# Reading a nanobody interface on a TNase-like domain

A single valine on a target helix sits among four side chains of the starting binder, three of them aromatic. The site also takes in two arginines, a glutamate and a loop bearing a glycine and a leucine. The target is a TNase-like domain-containing protein from Rhodobacterales, possibly just one domain of it, and the binder is a 116-residue nanobody. All structures and outcomes here are computed predictions, plausible but not verified by measurement.

Target sequence: MNWRGHAEIKPDSGVGSRETDGRVTHVRDGDTIEVGGRAIRLAALDCAETGTVAGDSATRRMKSLVGGKRVTCSLSGERSYDRWLGSCRLAGGRDIANILLGEGLCTRWR

Starting nanobody: EVQLVESGGGQVETGGSLRLSCQASGSLSSLGIVAWFRQRPGKEREFVATITILVGTTTYGSSVKGRFTISRDNAKSTVYLQMNSLKPEDTAVYYCYAYSSGRKSWGQGTQVTVSS

The two are predicted to dock like this:
Amino acid sequence: MNWRGHAEIKPDSGVGSRETDGRVTHVRDGDTIEVGGRAIRLAALDCAETGTVAGDSATRRMKSLVGGKRVTCSLSGERSYDRWLGSCRLAGGRDIANILLGEGLCTRWR
Amino acid sequence: EVQLVESGGGQVETGGSLRLSCQASGSLSSLGIVAWFRQRPGKEREFVATITILVGTTTYGSSVKGRFTISRDNAKSTVYLQMNSLKPEDTAVYYCYAYSSGRKSWGQGTQVTVSS
Repeated sequence: MNWRGHAEIKPDSGVGSRETDGRVTHVRDGDTIEVGGRAIRLAALDCAETGTVAGDSATRRMKSLVGGKRVTCSLSGERSYDRWLGSCRLAGGRDIANILLGEGLCTRWR
Repeated sequence: EVQLVESGGGQVETGGSLRLSCQASGSLSSLGIVAWFRQRPGKEREFVATITILVGTTTYGSSVKGRFTISRDNAKSTVYLQMNSLKPEDTAVYYCYAYSSGRKSWGQGTQVTVSS
């Protein structure tokens, strides 16, 4: 199924795909990254607020994990404030949210 | 829930050293983060140091950086705070804190007193 918002996000060639590739240009916090300047909220994660030890640890881990690297993201078409909801994976296929969840740094959303 | 028991507090002269221990019930590997906080007389509880258990990443408060070292020993289910070059302003009750996947635990604290 092709979501209308996702078709407009899709980068260059994926037929029916809602995936987009890009370089992580900024890590806002443990569950929000900017890919090609676009803010993506990782829908599976619920991380503590920045300014808490847990939130800052999650942010630092996300920076070390993805900072400056290319990722592939699947976007849902929903927005949360100024962010698109989605999920992202590293070049090796590992889902970024699952890494932080397995390390105990955030909770699973929903 | 995880239980945390601090030990190793005491009285020491300025410039001295102490090592605090925080023993967790059960395995450390079930925790995401262990941290030390302290509460100085008349002040709010403040962050001292943290370690992420699986990766081992450490962070320090600016007032203790370079003097304090947090570490872990998974076999003993214990996190340590090595405190060197102690100053009177380090006098406080030191609390161990653990966080994993939304669950938080605090220890009961251990007193550190640094005399002039």

Residues are numbered sequentially along each chain, without an antibody numbering scheme. Every swap is in the binder, and each candidate is built on and compared with the template, the best design so far.

At the start, binder Phe37 and Phe47 in the framework, Thr50 in CDR2 and Tyr97 in CDR3 surround target Val53. Binder Ile33 and Tyr99 both reach target Ala54 and Leu105. Hydrogen bonds join binder Thr59 to target Arg60, and the backbone of binder Ser101 to that of target Gly104.

## Candidate 1: Val55→Ser/Ser101→Gly

Against the template, Val55→Ser/Ser101→Gly is predicted to bind about equally well. In CDR2, Val55 only grazes target Arg61 and Glu103, and serine still grazes Arg61. In CDR3, Gly101 keeps the bond to target Gly104, which needs only backbone atoms. Binder Ile33 trades target Ser57 and Leu105 for Val53. The template stays.

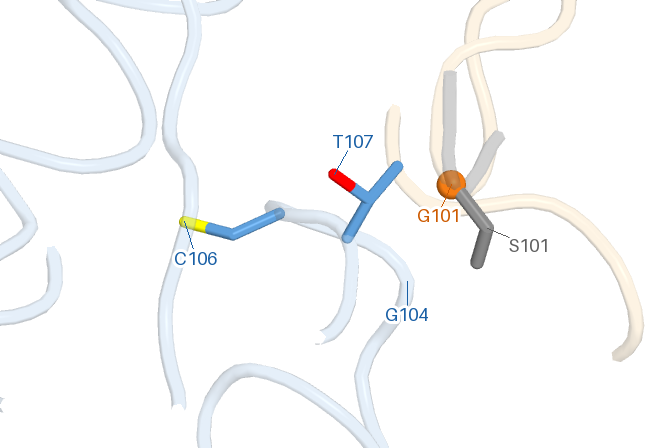
Ser101→Gly near target Gly104, Cys106 and Thr107, with the old side chain gray, the new orange and target residues blue, as in all close-ups. Dashes in these pictures mark polar contacts in a single prediction; the description keeps to bonds found in a majority of the models.

## Candidate 2: Thr50→Phe/Gly102→Leu

Engineered into the template, Thr50→Phe/Gly102→Leu is expected to loosen binding greatly, and no reliable complex emerges. Thr50 rests against target Val53, while binder Gly102 in CDR3 brushes target Thr107. Both swaps add considerable bulk, so crowding is a plausible cause at either position. Neither is kept.

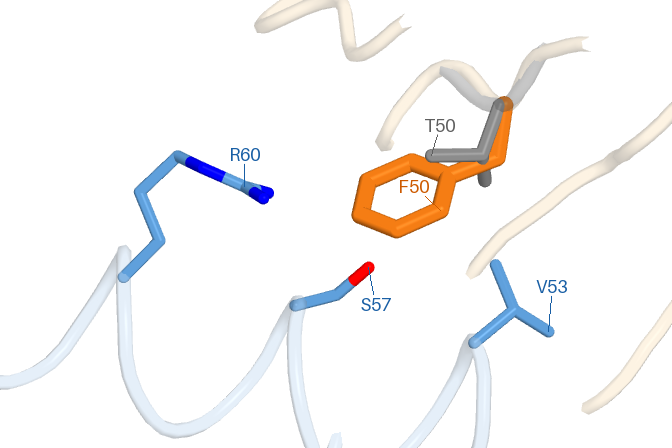
Thr50→Phe laid onto the earlier pose, beside target Val53, Ser57 and Arg60.

## Candidate 3: Tyr99→Phe/Ser101→Trp

Tyr99→Phe/Ser101→Trp leaves predicted binding essentially unchanged. Phe99 covers target Ala54 and Leu105 as tyrosine does, suggesting that the ring matters more than the hydroxyl. Trp101 keeps the backbone bond to target Gly104, lies against that residue and adds a hydrogen bond to the backbone of target Leu101. These extra contacts bring no net gain, and the template stands.

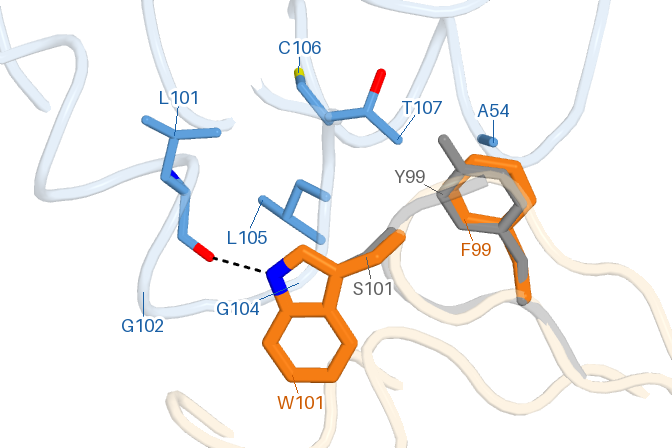
Tyr99→Phe/Ser101→Trp among target Ala54, Leu101, Gly104 and Leu105.

## Candidate 4: Ile33→Val/Ser101→Met

For Ile33→Val/Ser101→Met, we would expect weaker binding than the template's. Ile33, in CDR1, spans target Ala54, Ser57 and Leu105, whereas valine, one carbon smaller, meets only target Val53. Met101 simply preserves the backbone bond. Reduced nonpolar coverage at position 33 is the likelier explanation, though the pairing leaves that unproven. Both swaps are dropped.

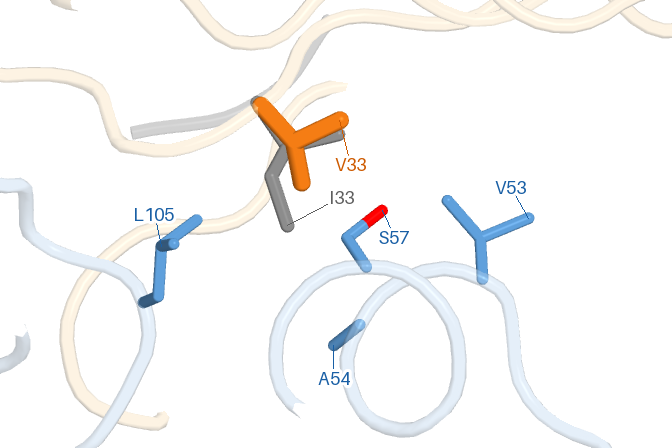
Ile33→Val beside target Val53, Ala54, Ser57 and Leu105.

## Candidate 5: Tyr97→Thr/Ser100→Ala

The Tyr97→Thr/Ser100→Ala variant is predicted to associate far less readily than the template, with no dependable binding position. Tyr97 forms part of the enclosure around target Val53, and threonine probably cannot fill the space its ring leaves. Ser100, also in CDR3, has only marginal contact with target Gly104, but could matter for loop shape. The template is unchanged.

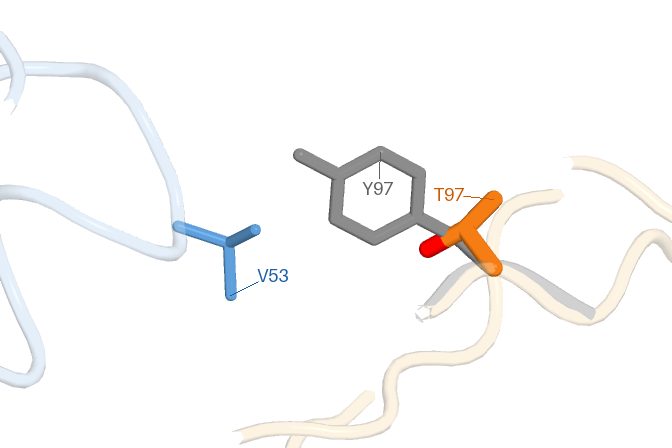
Tyr97→Thr laid onto the earlier pose, next to target Val53.

## Candidate 6: Leu54→Asn/Ser101→Val

Relative to the template, Leu54→Asn/Ser101→Val comes out far worse in predicted binding, and its placement is uncertain. Leu54, in CDR2, leans on target Glu103, which the short, polar asparagine may cover poorly. Valine branches close to the main chain and might strain the bond from binder position 101 to target Gly104. We cannot separate these possibilities, and neither swap advances.

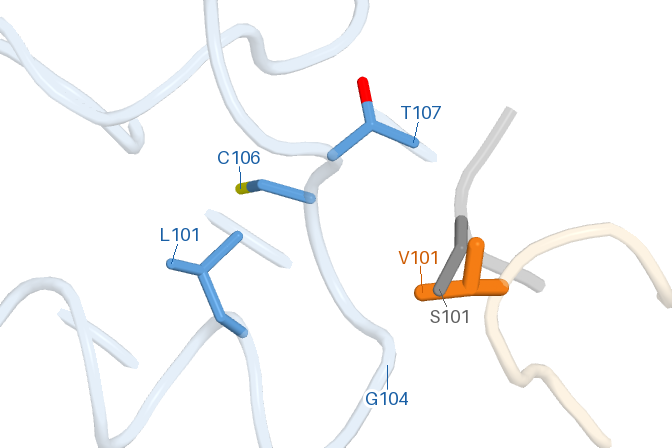
Ser101→Val near target Leu101, Gly104, Cys106 and Thr107.

## Candidate 7: Ile33→Ser/Ser101→Ala

Introducing Ile33→Ser/Ser101→Ala sharply loosens predicted binding and leaves no convincing docked arrangement. Serine removes most of the nonpolar surface that Ile33 presents to target Ala54, Ser57 and Leu105. Since binder position 101 keeps its backbone bond with side chains from glycine to tryptophan, suspicion falls mainly on Ser33. The template holds.

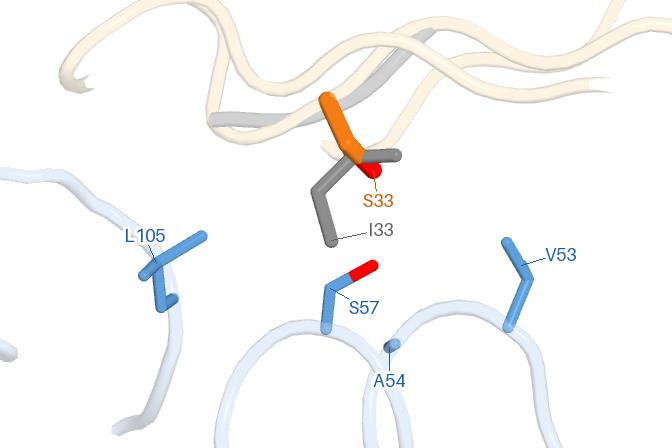
Ile33→Ser laid onto the earlier pose, facing target Val53, Ala54, Ser57 and Leu105.

## Candidate 8: Val55→Tyr/Tyr97→Phe

Val55→Tyr/Tyr97→Phe weakens modelled binding. Phe97 still meets target Val53, and Tyr55 turns a glancing contact into packing against target Ile99 and Glu103. However, the binder shifts. Its Ile33 leaves target Ala54 and Ser57, its Phe47 moves from target Val53 to Arg60, and its Thr52 and Trp106 pick up target Glu103 and Val53, respectively. The new contacts seem not to repay the lost ones, and the pair is discarded.

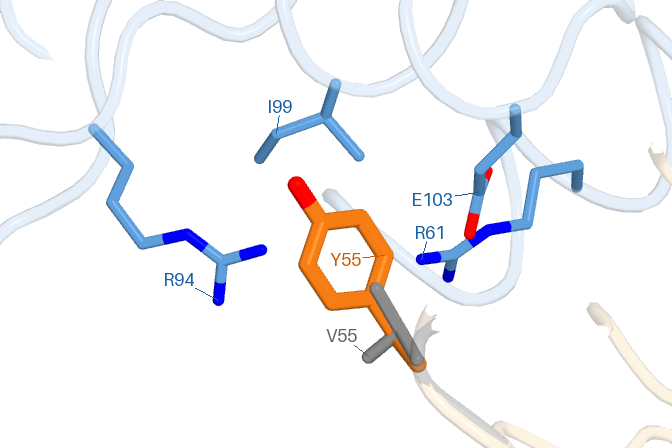
Val55→Tyr with the old binder laid onto the new pose, near target Arg61, Ile99 and Glu103.

## Candidate 9: Ile33→Leu/Ser101→Phe

With Ile33→Leu/Ser101→Phe, we would expect stronger binding than the template's. Leu33 gives up target Ala54 and Ser57 but keeps Leu105 and gains Val53. Phe101 retains the backbone bond and also lies against target Gly104, whose lack of a side chain leaves room for a ring. Tryptophan makes similar contact in candidate 3 without a net gain, so the ring alone is not a proven cause. This candidate becomes the template.

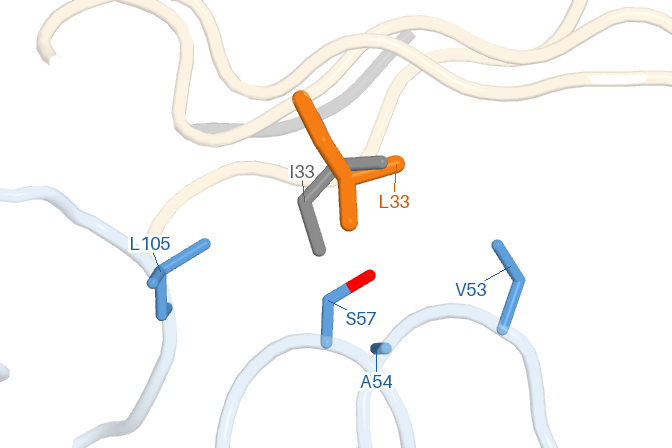
Ile33→Leu beside target Val53, Ala54, Ser57 and Leu105.

## Candidate 10: Leu54→Arg/Thr57→Ser

The Leu54→Arg/Thr57→Ser variant is predicted to associate more readily than the template. Like leucine, Arg54 is long enough to lie along target Glu103, and it adds a hydrogen bond to the backbone of target Gly102. Its positive charge may also suit the glutamate. Binder position 57, in CDR2, only skims target Arg60 before and after. Both swaps enter the template.

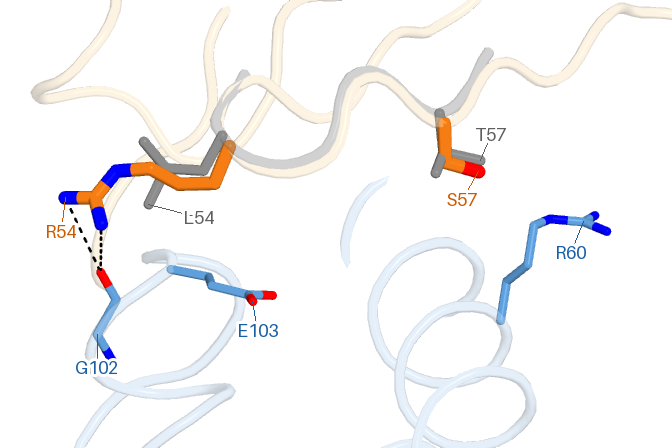
Leu54→Arg/Thr57→Ser with target Arg60, Gly102 and Glu103.

## Candidate 11: Thr50→Tyr/Tyr99→Ser

Compared with the template, Thr50→Tyr/Tyr99→Ser is far worse in predicted binding, with no trustworthy structure for the complex. It puts a ring into Thr50's place beside target Val53 and removes the ring covering target Ala54 and Leu105. Overfilling one spot or emptying the other could each explain this. The template stays.

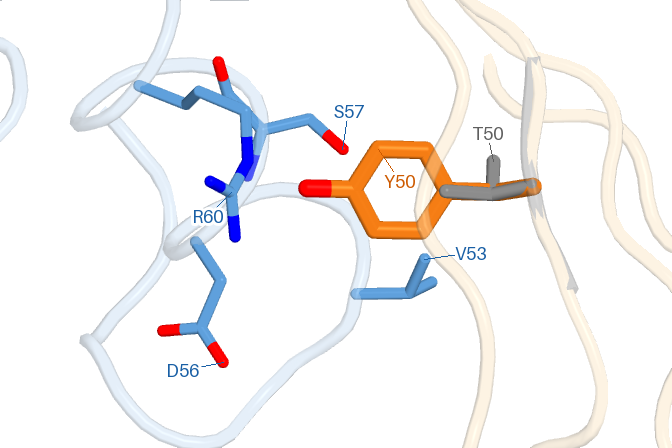
Thr50→Tyr laid onto the earlier pose, near target Val53, Asp56, Ser57 and Arg60.

## Candidate 12: Gly32→Ile/Val55→Thr

Built into the template, Gly32→Ile/Val55→Thr is expected to loosen binding severely, and no well-defined complex results. Gly32, in CDR1, lies just within reach of target Glu103, Gly104 and Leu105, where a branched side chain may not fit. Val55 now rests on target Arg61, and threonine is similar in shape but more polar. The glycine swap looks more disruptive, and neither is retained.

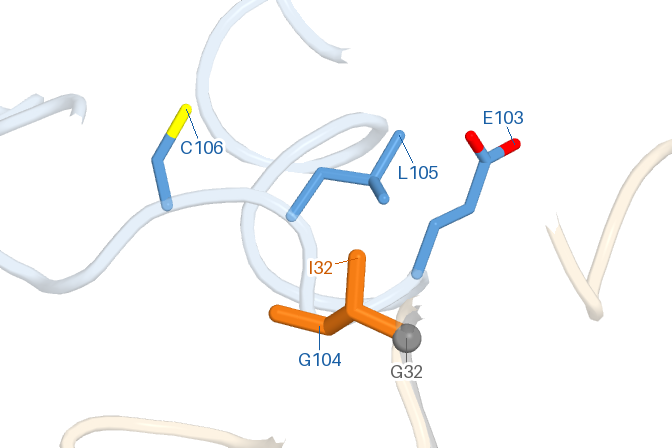
Gly32→Ile laid onto the earlier pose, against target Glu103, Gly104 and Leu105.

## Candidate 13: Gly32→Asn/Ser100→Tyr

Gly32→Asn/Ser100→Tyr greatly weakens predicted binding, leaving the binder's position unresolved. Both original residues are small and sit at the edge of contact with target Gly104. A polar replacement for Gly32 fares as the nonpolar one does, which is consistent with a lack of room, although Tyr100 adds bulk too. Light contact need not mean spare space. The template is kept.

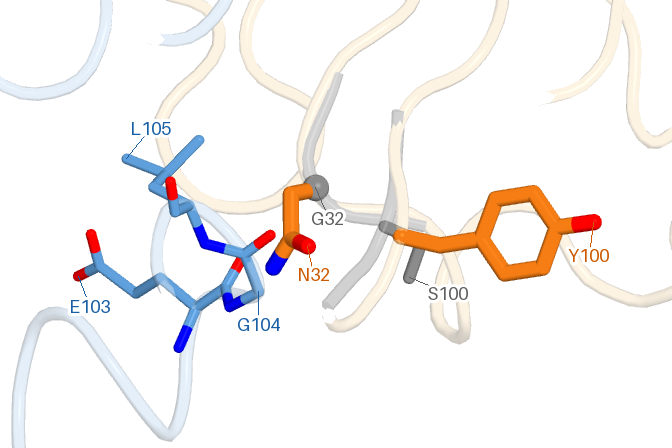
Gly32→Asn/Ser100→Tyr laid onto the earlier pose, by target Glu103, Gly104 and Leu105.

## Candidate 14: Thr50→Val/Tyr99→His

For Thr50→Val/Tyr99→His, we would expect much weaker binding than the template's. Val50 maintains contact with target Val53, though binder Leu33 loses it. His99 reaches target Ala54 but no longer Leu105. Its smaller, more polar ring probably serves this nonpolar patch less well than tyrosine or phenylalanine, though losing Thr50's hydroxyl may also count. Both swaps are set aside.

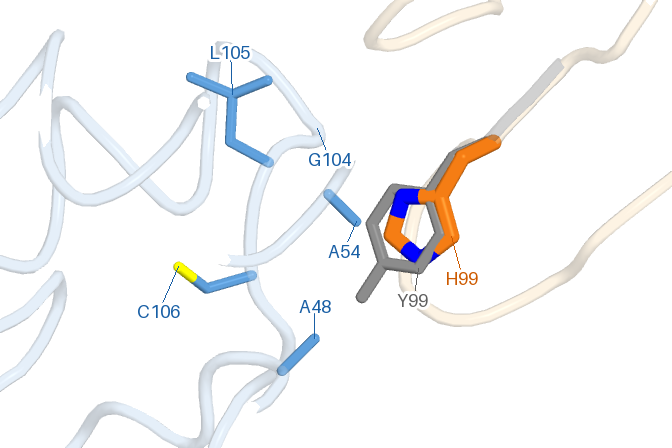
Tyr99→His near target Ala48, Ala54, Gly104 and Leu105.

## Candidate 15: Leu33→Ile/Thr52→Ile

The Leu33→Ile/Thr52→Ile variant is predicted to associate more readily than the template. In the current template, Leu33 meets target Val53, Ala54 and Leu105, and the restored isoleucine keeps the first two. In CDR2, Thr52 only brushes target Ser57 and Leu105, whereas Ile52 fits against both and against Arg60. The backbone of binder Ser57 also gains a hydrogen bond to target Arg60. The larger, nonpolar residue at 52 plausibly fills a gap, and this candidate becomes the template.

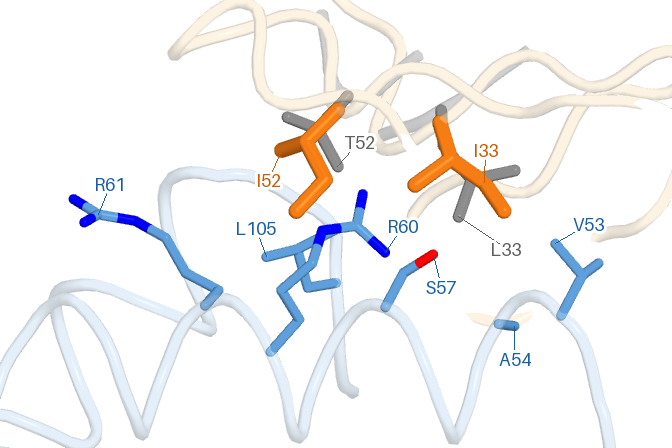
Leu33→Ile/Thr52→Ile among target Val53, Ala54, Ser57, Arg60 and Leu105.

## Candidate 16: Val55→Trp/Thr59→Ile

Measured against the template in the prediction, Val55→Trp/Thr59→Ile binds far worse. Trp55 keeps target Arg61 and adds packing and a hydrogen bond at target Glu103. Ile59, in CDR2, touches target Asp56 and Arg60 but lacks threonine's hydrogen-bonding hydroxyl. Binder Ser57 loses its bonds to Arg60 as well, and binder Ile33 leaves target Ala54. New contacts, including a backbone bond from binder Thr58 to Arg60, apparently cannot compensate. The template stands.

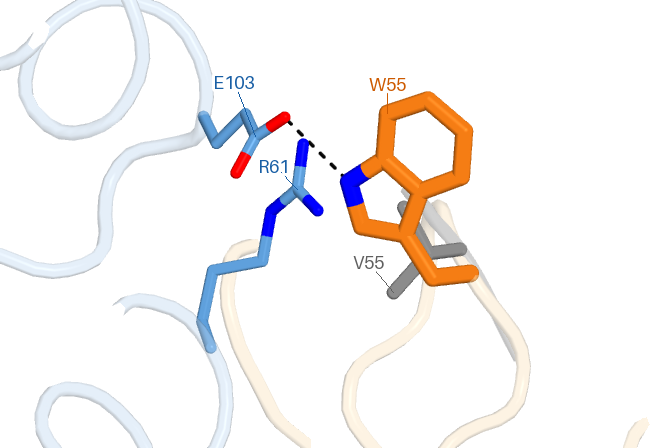
Val55→Trp beside target Arg61 and Glu103.

## Candidate 17: Ile52→Thr/Arg54→Leu

Placed in the template, Ile52→Thr/Arg54→Leu loosens predicted binding substantially. Both swaps restore starting residues. Thr52 loses target Arg60 and retreats to faint contact with target Ser57 and Leu105, while Leu54 still leans on target Glu103 but carries no charge. Binder Val55 lets go of target Arg61, and binder Ser57 loses its bonds to Arg60. Ile52 and Arg54 appear jointly to support CDR2, and both remain.

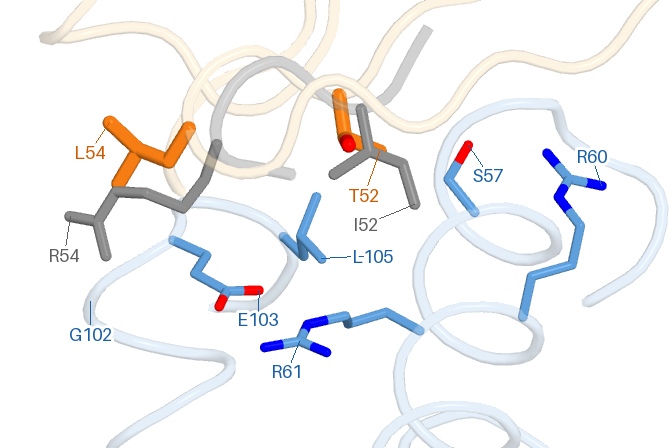
Ile52→Thr/Arg54→Leu with target Ser57, Arg60, Glu103 and Leu105.

## Candidate 18: Leu31→Asn/Ser57→Gly

Leu31→Asn/Ser57→Gly weakens predicted binding. In CDR1, Asn31 sits more closely against target Glu103 than leucine does. Gly57, however, loses both the side-chain and backbone hydrogen bonds to target Arg60, and binder Thr59 no longer packs against that arginine. A missing hydroxyl and a more flexible loop may explain the decline. Neither swap is adopted.

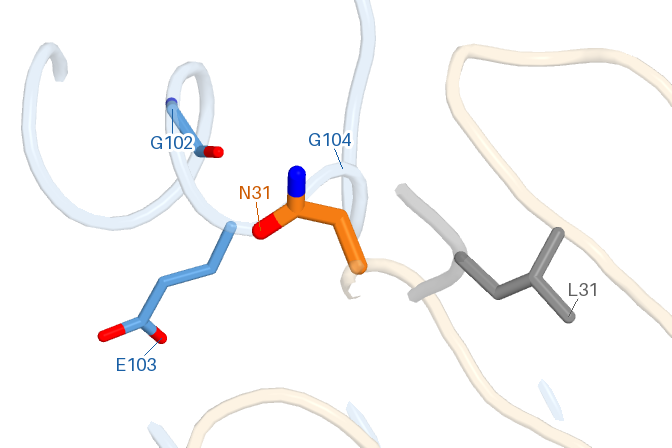
Leu31→Asn near target Gly102, Glu103 and Gly104.

## The final design

The best design overall is candidate 15, which differs from the start by Thr52→Ile/Leu54→Arg/Thr57→Ser/Ser101→Phe. It is predicted to bind far better than the starting nanobody, with a confidently modelled interface.

Final sequence: EVQLVESGGGQVETGGSLRLSCQASGSLSSLGIVAWFRQRPGKEREFVATIIIRVGSTTYGSSVKGRFTISRDNAKSTVYLQMNSLKPEDTAVYYCYAYSFGRKSWGQGTQVTVSS

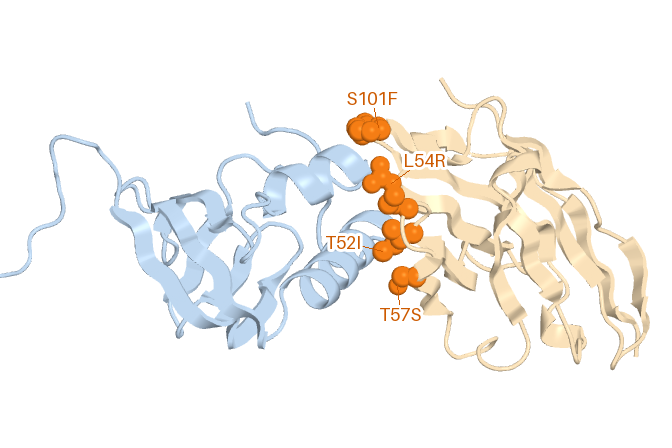
The whole final complex, with the target pale blue, the binder pale orange and side chains that differ from the start as orange spheres.

## What this target wants from a binder

Because every candidate pairs two swaps, preferences at single positions are inferences. The predictions favor a snug, largely nonpolar enclosure for target Val53, Ala54 and Leu105. Binder Phe37, Phe47, Tyr97 and the compact Thr50 surround the valine. Position 33 suits isoleucine or leucine, and position 99 a tyrosine or phenylalanine ring.

At target Arg60, the predictions favor binder Ile52 for packing, with Ser57 and Thr59 supplying hydrogen bonds. Binder Arg54 lies along target Glu103, and Val55 against target Arg61. Binder position 101 pairs its backbone with target Gly104, and phenylalanine there adds surface contact.

The predictions disfavor designs with a side chain at binder position 32, rings at 50 or 55, markedly smaller residues at 33, 97 or 99, or no hydroxyl at 57 or 59. Extra contacts at the rim seem a poor trade when they disturb the nonpolar center or the bonds to target Arg60.